Interviewer: What surface of the target does this binder cover?

Designer: It lies mainly across the N-terminal region of a 3-hydroxybutyryl-CoA dehydratase from Gammaproteobacteria, a patch of short helices and loops where acidic and hydrophobic side chains mix. The binder has 75 residues and meets it with two helices. All structures and binding outcomes here are computed predictions, and none comes from an assay.

Interviewer: The target sequence is: MSKFDELNGFDALHGYWLEDLTIGQTAVSSRTITEAAVELFGGISGDLNPTHFSDDFAKKERFGKRIVHGMLTMSHITGTLAAKLPGPGCLYMSQSVKFLAPVNIGDTVTTKIEIKEIDSKKGKVKLKTDQFVGDTQCVDGEAMLWVPSRDKK

The starting binder, our first parent sequence, is: GESVRERVRRLLMIEFLKNAQERAQDKFRRYMAKLRKKLKESGGKSEEIKRQMVELTKAHKNNMKILEELLAEAQ

Here is the predicted structure of the unmutated complex.
Amino acid sequence: MSKFDELNGFDALHGYWLEDLTIGQTAVSSRTITEAAVELFGGISGDLNPTHFSDDFAKKERFGKRIVHGMLTMSHITGTLAAKLPGPGCLYMSQSVKFLAPVNIGDTVTTKIEIKEIDSKKGKVKLKTDQFVGDTQCVDGEAMLWVPSRDKK
Amino acid sequence: GESVRERVRRLLMIEFLKNAQERAQDKFRRYMAKLRKKLKESGGKSEEIKRQMVELTKAHKNNMKILEELLAEAQ
């Protein structure tokens, strides 16, 4: 029985296997941050800082208007990883980010990911995870994932 | 009628399945390229590699059929 017979159907839904990945491989997604998304994130995170919710409060702050939670913006990273590259089946091990610019409600955030390193023995994959609004980089990030091997069961 | 919740789940499933289709095609292309390289390095003679290429093609056709059926059901 071939390895592919054992994976029948499951492989159709599974993301890239470790052996499928190449250093330099990229994926991109874009997602507009809506008022509803900010409200939902405030509710699930408990982060009700008026800098995200009150125009009057935000007018007096450094950026002059409401800004999106940094953590909401970076949450698009896991969406891109899970949906596109490597896709379903990987495990999130770590994420670092630097927040470089504010994101406003209504902005479209583009997430660009790139595979930088593959440790084929341990199944660890390091990815550059950057985010942009237009030409402005708002997040500089790095993820470490474990990606399962099709061949090493 | 379809409820708002049912519509949202359906649209998310469609997006998931379209991503799966694109990924499955790329996975096949990449692994087949690796097998073709190995076959070339063997001088075109490895029956084991040729067998693996046949099995990979069969599995890929089945995977794409499954995804097409699921997408048709969701739409």

The first mutant has M to Q at position 13 and N to A at position 63. What happens?

Designer: It is about as likely to bind, by the model, so the parent sequence stays. Binder position 13 has no steady contact either way. Alanine at 63 gives up a hydrogen bond to target D11, while binder Y31 gains one to target D20, which may compensate.

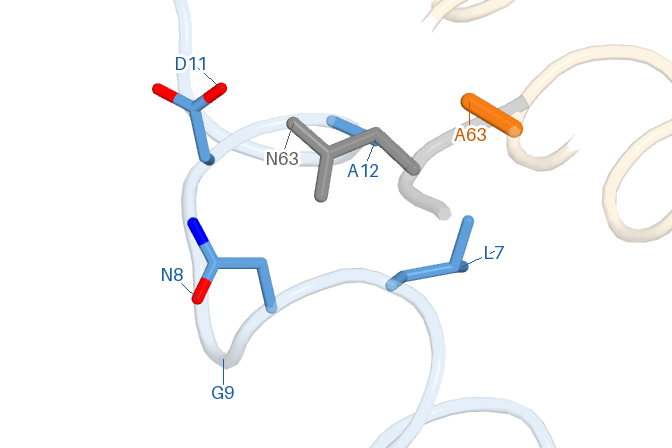
N to A at position 63 near target D11 and A12, with the old side chain gray, the new one orange and target residues blue. Each close-up shows one of several predicted models, with close polar atoms joined by dashes; the description keeps to bonds found in a majority of the models.

Interviewer: What about D to E at position 26 with K to H at position 27?

Designer: The pair is expected to hurt badly, and the binder has no reliable placement. In the parent sequence, D26 hydrogen-bonds to target Y16, while K27 forms a salt bridge with target D11 and bonds to the backbone of D11, H14 and G15. A shorter, mostly neutral histidine probably cannot do all that, though either substitution could be responsible.

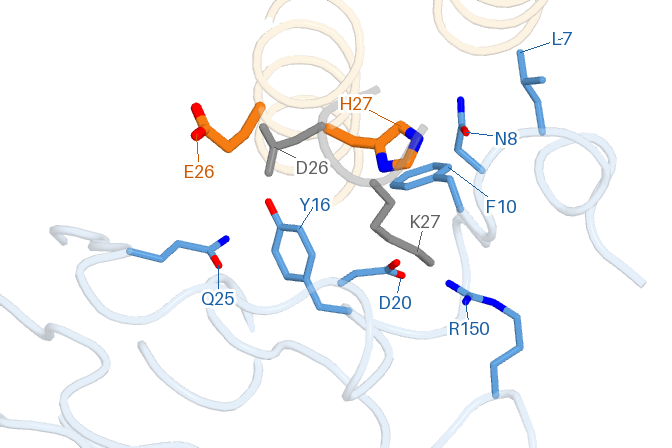
D to E at position 26 and K to H at position 27, near target Y16, D20 and Q25.

Interviewer: And Y to R at position 31?

Designer: The modelled interface improves greatly, and this becomes the parent sequence. The tyrosine, on the first helix, rests against target F4. Arginine instead makes salt bridges with target D11 and D20. It also lies against the target's positive R150, but pairing with two carboxylates apparently outweighs that repulsion.

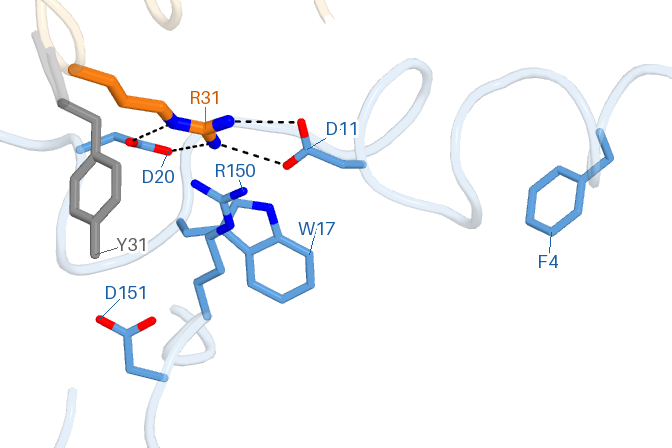
Y to R at position 31, with target F4, D11, D20 and R150.

Interviewer: On the second helix, how do N to W at position 62 and N to Q at position 63 fare?

Designer: They are expected to help, and both are carried forward. Position 62 trades a hydrogen bond to the backbone of target E6 for a broad ring against N8 and G9. Glutamine, longer than asparagine, keeps contact with target A12 and reaches hydrogen bonds with D11 and the N8 backbone. Neither substitution can be credited alone.

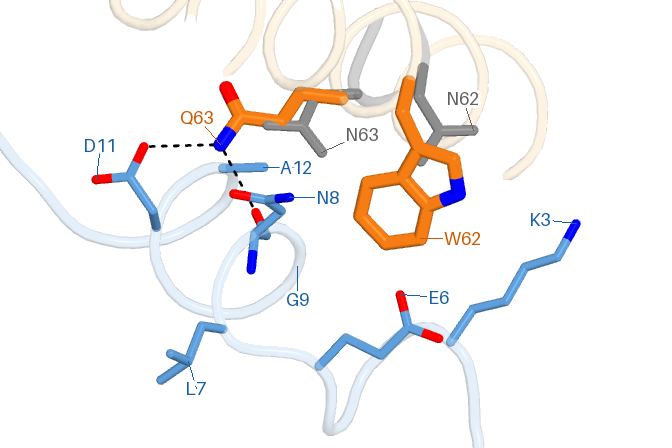
N to W at position 62 and N to Q at position 63, near target N8, G9 and D11.

Interviewer: What does A to L at position 59 do?

Designer: The modelled interface holds level, so alanine stays. Leucine leans on target N8, which alanine only grazes, but binder Q63 stops packing against that residue. One contact seems to replace another.

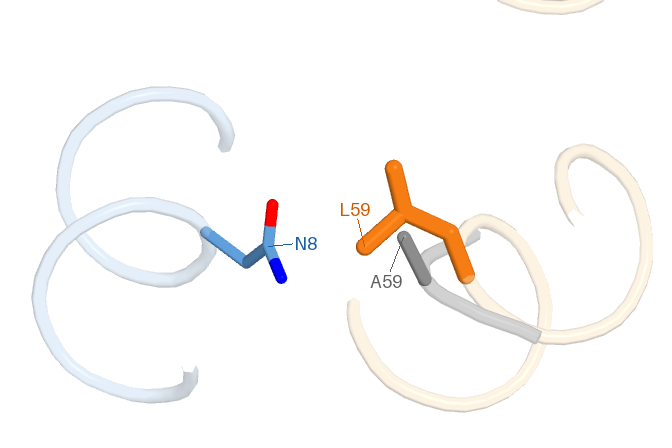
A to L at position 59, beside target N8.

Interviewer: And I to Y at position 66?

Designer: This mutant is more likely to bind, by the model, and becomes the parent sequence. Isoleucine makes no lasting contact, whereas tyrosine reaches target G9. Glycine has no side chain, so it plausibly leaves flat backbone for a ring to cover.

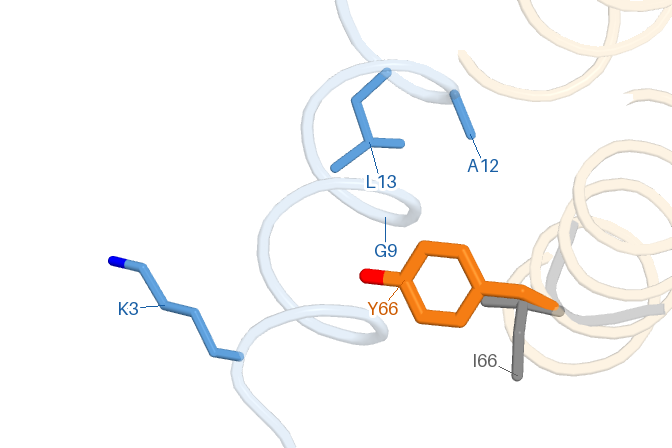
I to Y at position 66, near target G9, A12 and L13.

Interviewer: What follows from R to H at position 31?

Designer: The modelled interface deteriorates, and arginine is kept. Histidine still touches target R150 but loses both salt bridges, to D11 and D20. That suggests charge and reach are what arginine contributes.

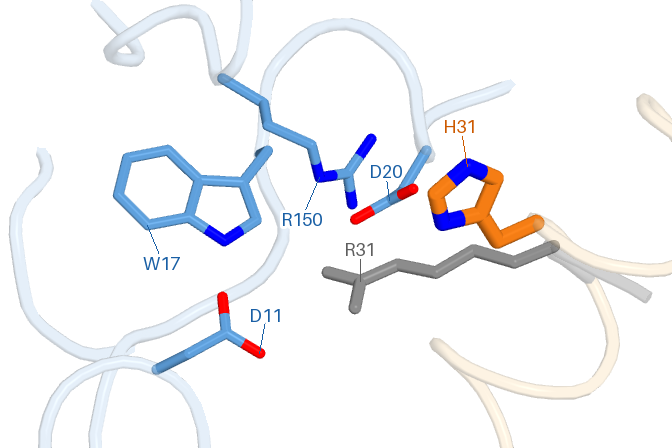
R to H at position 31, with target D11, D20 and R150.

Interviewer: How about L to D at position 67?

Designer: By the model, it is far less likely to bind, and no dependable arrangement emerges. The parent's leucine sits against target A12. A carboxylate there would probably shed water with no charged partner in return.

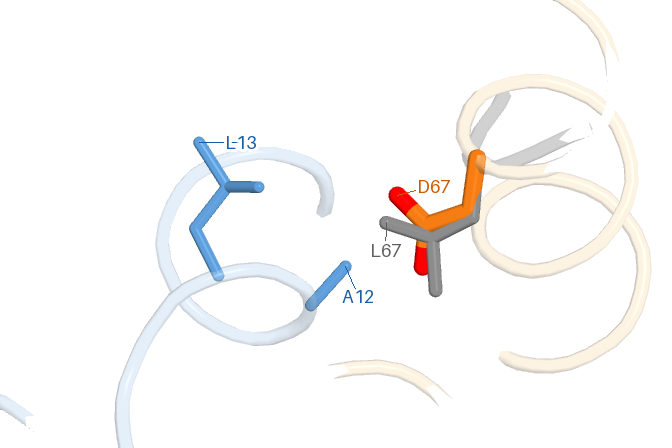
L to D at position 67, overlaid on the parent's pose beside target A12 and L13.

Interviewer: And Y to V at position 66?

Designer: That is expected to hurt. Valine, like the earlier isoleucine, makes no steady contact with target G9. Binder R23 also loses its contacts with target L13 and P88, and new second-helix contacts with target F4 apparently do not make up the difference.

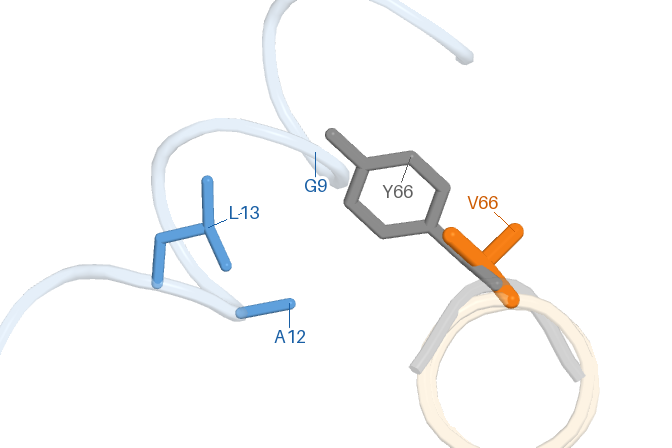
Y to V at position 66, near target G9, A12 and L13.

Interviewer: What of A to L at position 20 together with R to K at position 30?

Designer: The modelled interface deteriorates sharply, leaving the binder's position uncertain. Binder A20 just brushes target A12, so leucine may not fit. Binder R30 hydrogen-bonds to target T22 and lies along Q25, which lysine may not reproduce. The two effects cannot be separated.

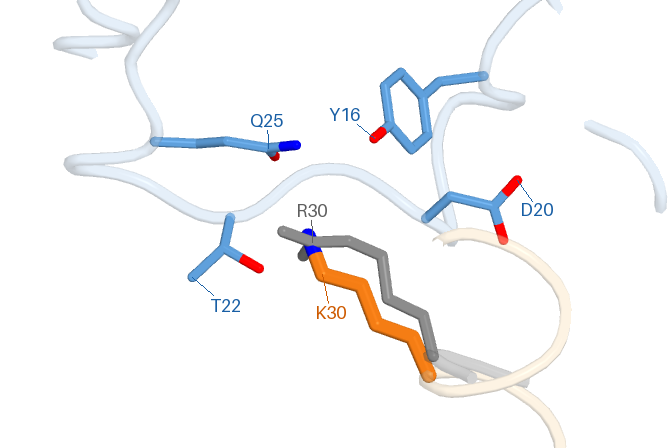
R to K at position 30, near target T22 and Q25.

Interviewer: How does K to H at position 34 fare?

Designer: It is expected to make little difference, and the parent sequence stands. The lysine's hydrogen bond to the backbone of target E19 disappears, while binder Y66 picks up target A12. That bond looks dispensable.

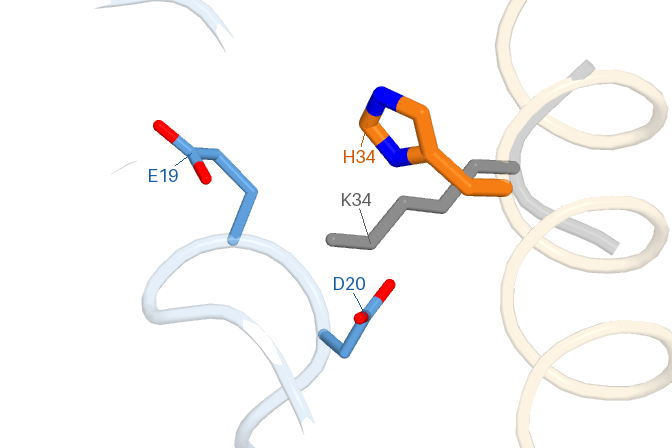
K to H at position 34, beside target E19 and D20.

Interviewer: And D to I at position 26 with W to N at position 62?

Designer: This mutant is much less likely to bind, by the model. Isoleucine still touches target Y16 but cannot hydrogen-bond to it. Asparagine meets only target L7, where tryptophan covers D5, N8 and G9. Either loss, or both, could explain the drop.

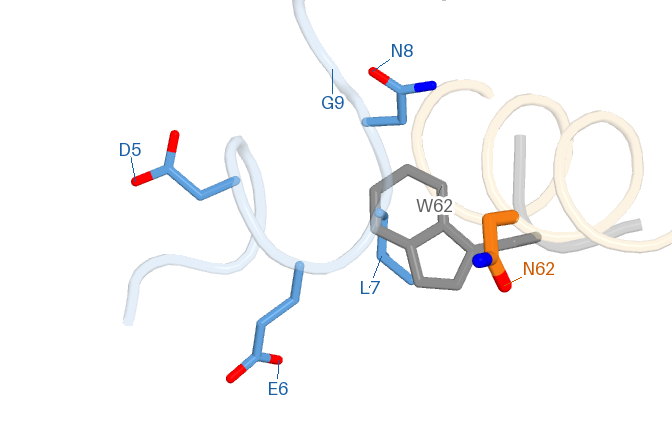
W to N at position 62, near target D5, L7, N8 and G9.

Interviewer: What happens with Y to E at position 66?

Designer: The modelled interface deteriorates. Contact with target G9 goes, and binder R23 again loses target L13 and P88. Since hydrophobic valine and charged glutamate behave alike, the missing ring is the likelier cause than the charge.

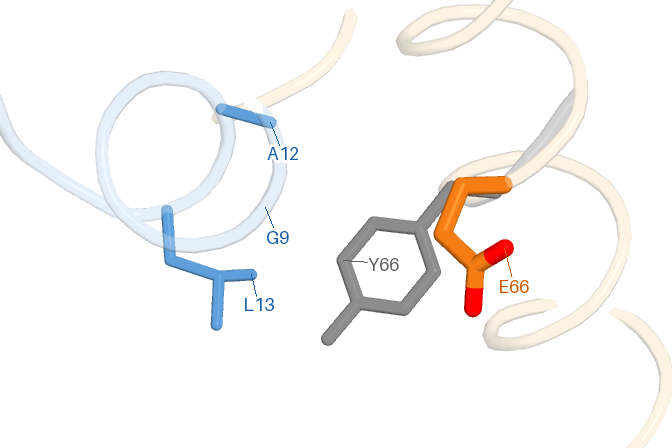
Y to E at position 66, near target G9, A12 and L13.

Interviewer: What about R to Q at position 23?

Designer: It is expected to hurt severely, with no convincing complex predicted. The arginine hydrogen-bonds to the backbone of target L13, H14 and A83 while nestling against G15, Y16 and P88. Glutamine is shorter and has fewer donors, so it probably cannot bridge those two stretches of chain.

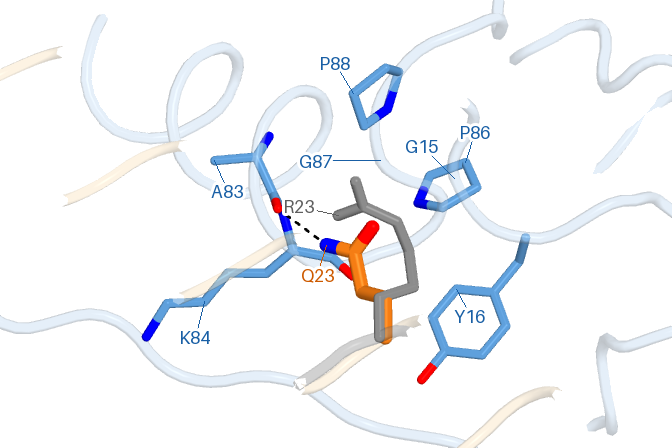
R to Q at position 23, among target G15, Y16, A83 and P88.

Interviewer: And A to S at position 59?

Designer: Binding is about as likely, by the model, and alanine remains. Alanine bonds to target N8 through its own backbone, and serine also hydrogen-bonds to N8, so the hydroxyl seems to add little.

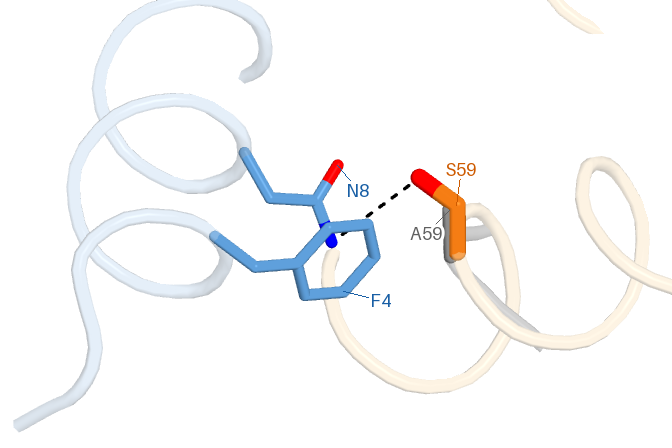
A to S at position 59, with target F4 and N8.

Interviewer: What does A to G at position 59 do?

Designer: The modelled interface is neither better nor worse, so the parent sequence stays. Glycine loses the bond to target N8, and binder R23 loses some contacts, but binder K58 and W62 reach target F4, and W62 bonds to D5. These shifts may cancel.

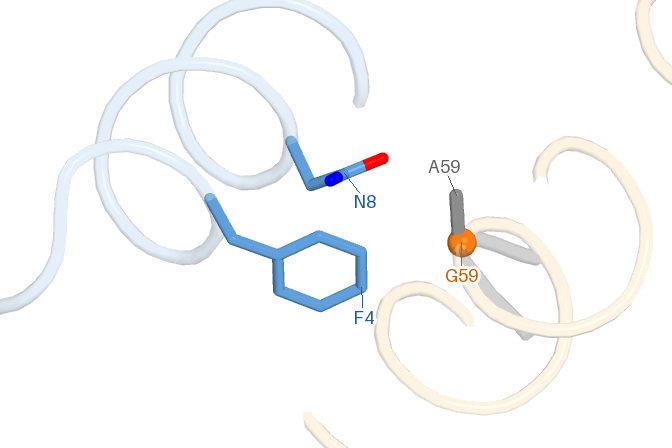
A to G at position 59, with target F4 and N8.

Interviewer: How about L to Y at position 67?

Designer: This is expected to hurt greatly, and the binder cannot be placed with confidence. Tyrosine may be too bulky or too polar where leucine meets target A12. Taken with the aspartate result, that suggests a need for a moderately sized hydrophobic side chain.

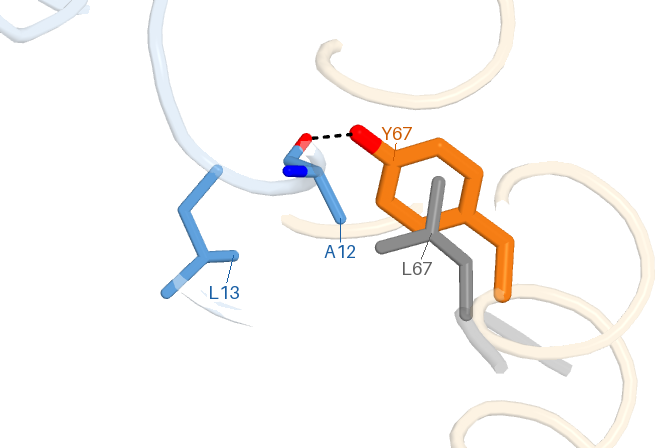
L to Y at position 67, beside target A12 and L13.

Interviewer: Which design comes out best overall?

Designer: The one combining Y to R at position 31, N to W at position 62, N to Q at position 63 and I to Y at position 66. By the model, it is far more likely to bind than the start, and its interface is confidently predicted.

Its sequence is: GESVRERVRRLLMIEFLKNAQERAQDKFRRRMAKLRKKLKESGGKSEEIKRQMVELTKAHKWQMKYLEELLAEAQ

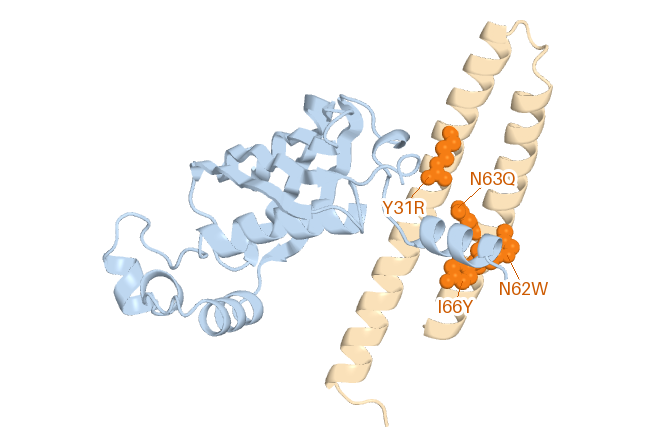
The final complex, with the target pale blue, the binder pale orange and side chains that differ from the start as orange spheres.

Interviewer: So what does this target want from a binder?

Designer: On the first helix, the predictions favor long, positive hydrogen-bond donors: R23 for the target's backbone, K27 for its backbone and D11, and R31 for D11 and D20. Binder D26 and R30 add bonds to target Y16 and T22, although they, like K27, are changed only in pairs.

On the second helix, they favor aromatic rings at 62 and 66 over target G9, glutamine at 63 beside N8 and D11, and leucine at 67 against A12. Positions 34 and 59 appear tolerant. They argue against shortening or neutralizing the arginines at 23 and 31, removing the ring at 66, and putting a charge or a large polar ring at 67.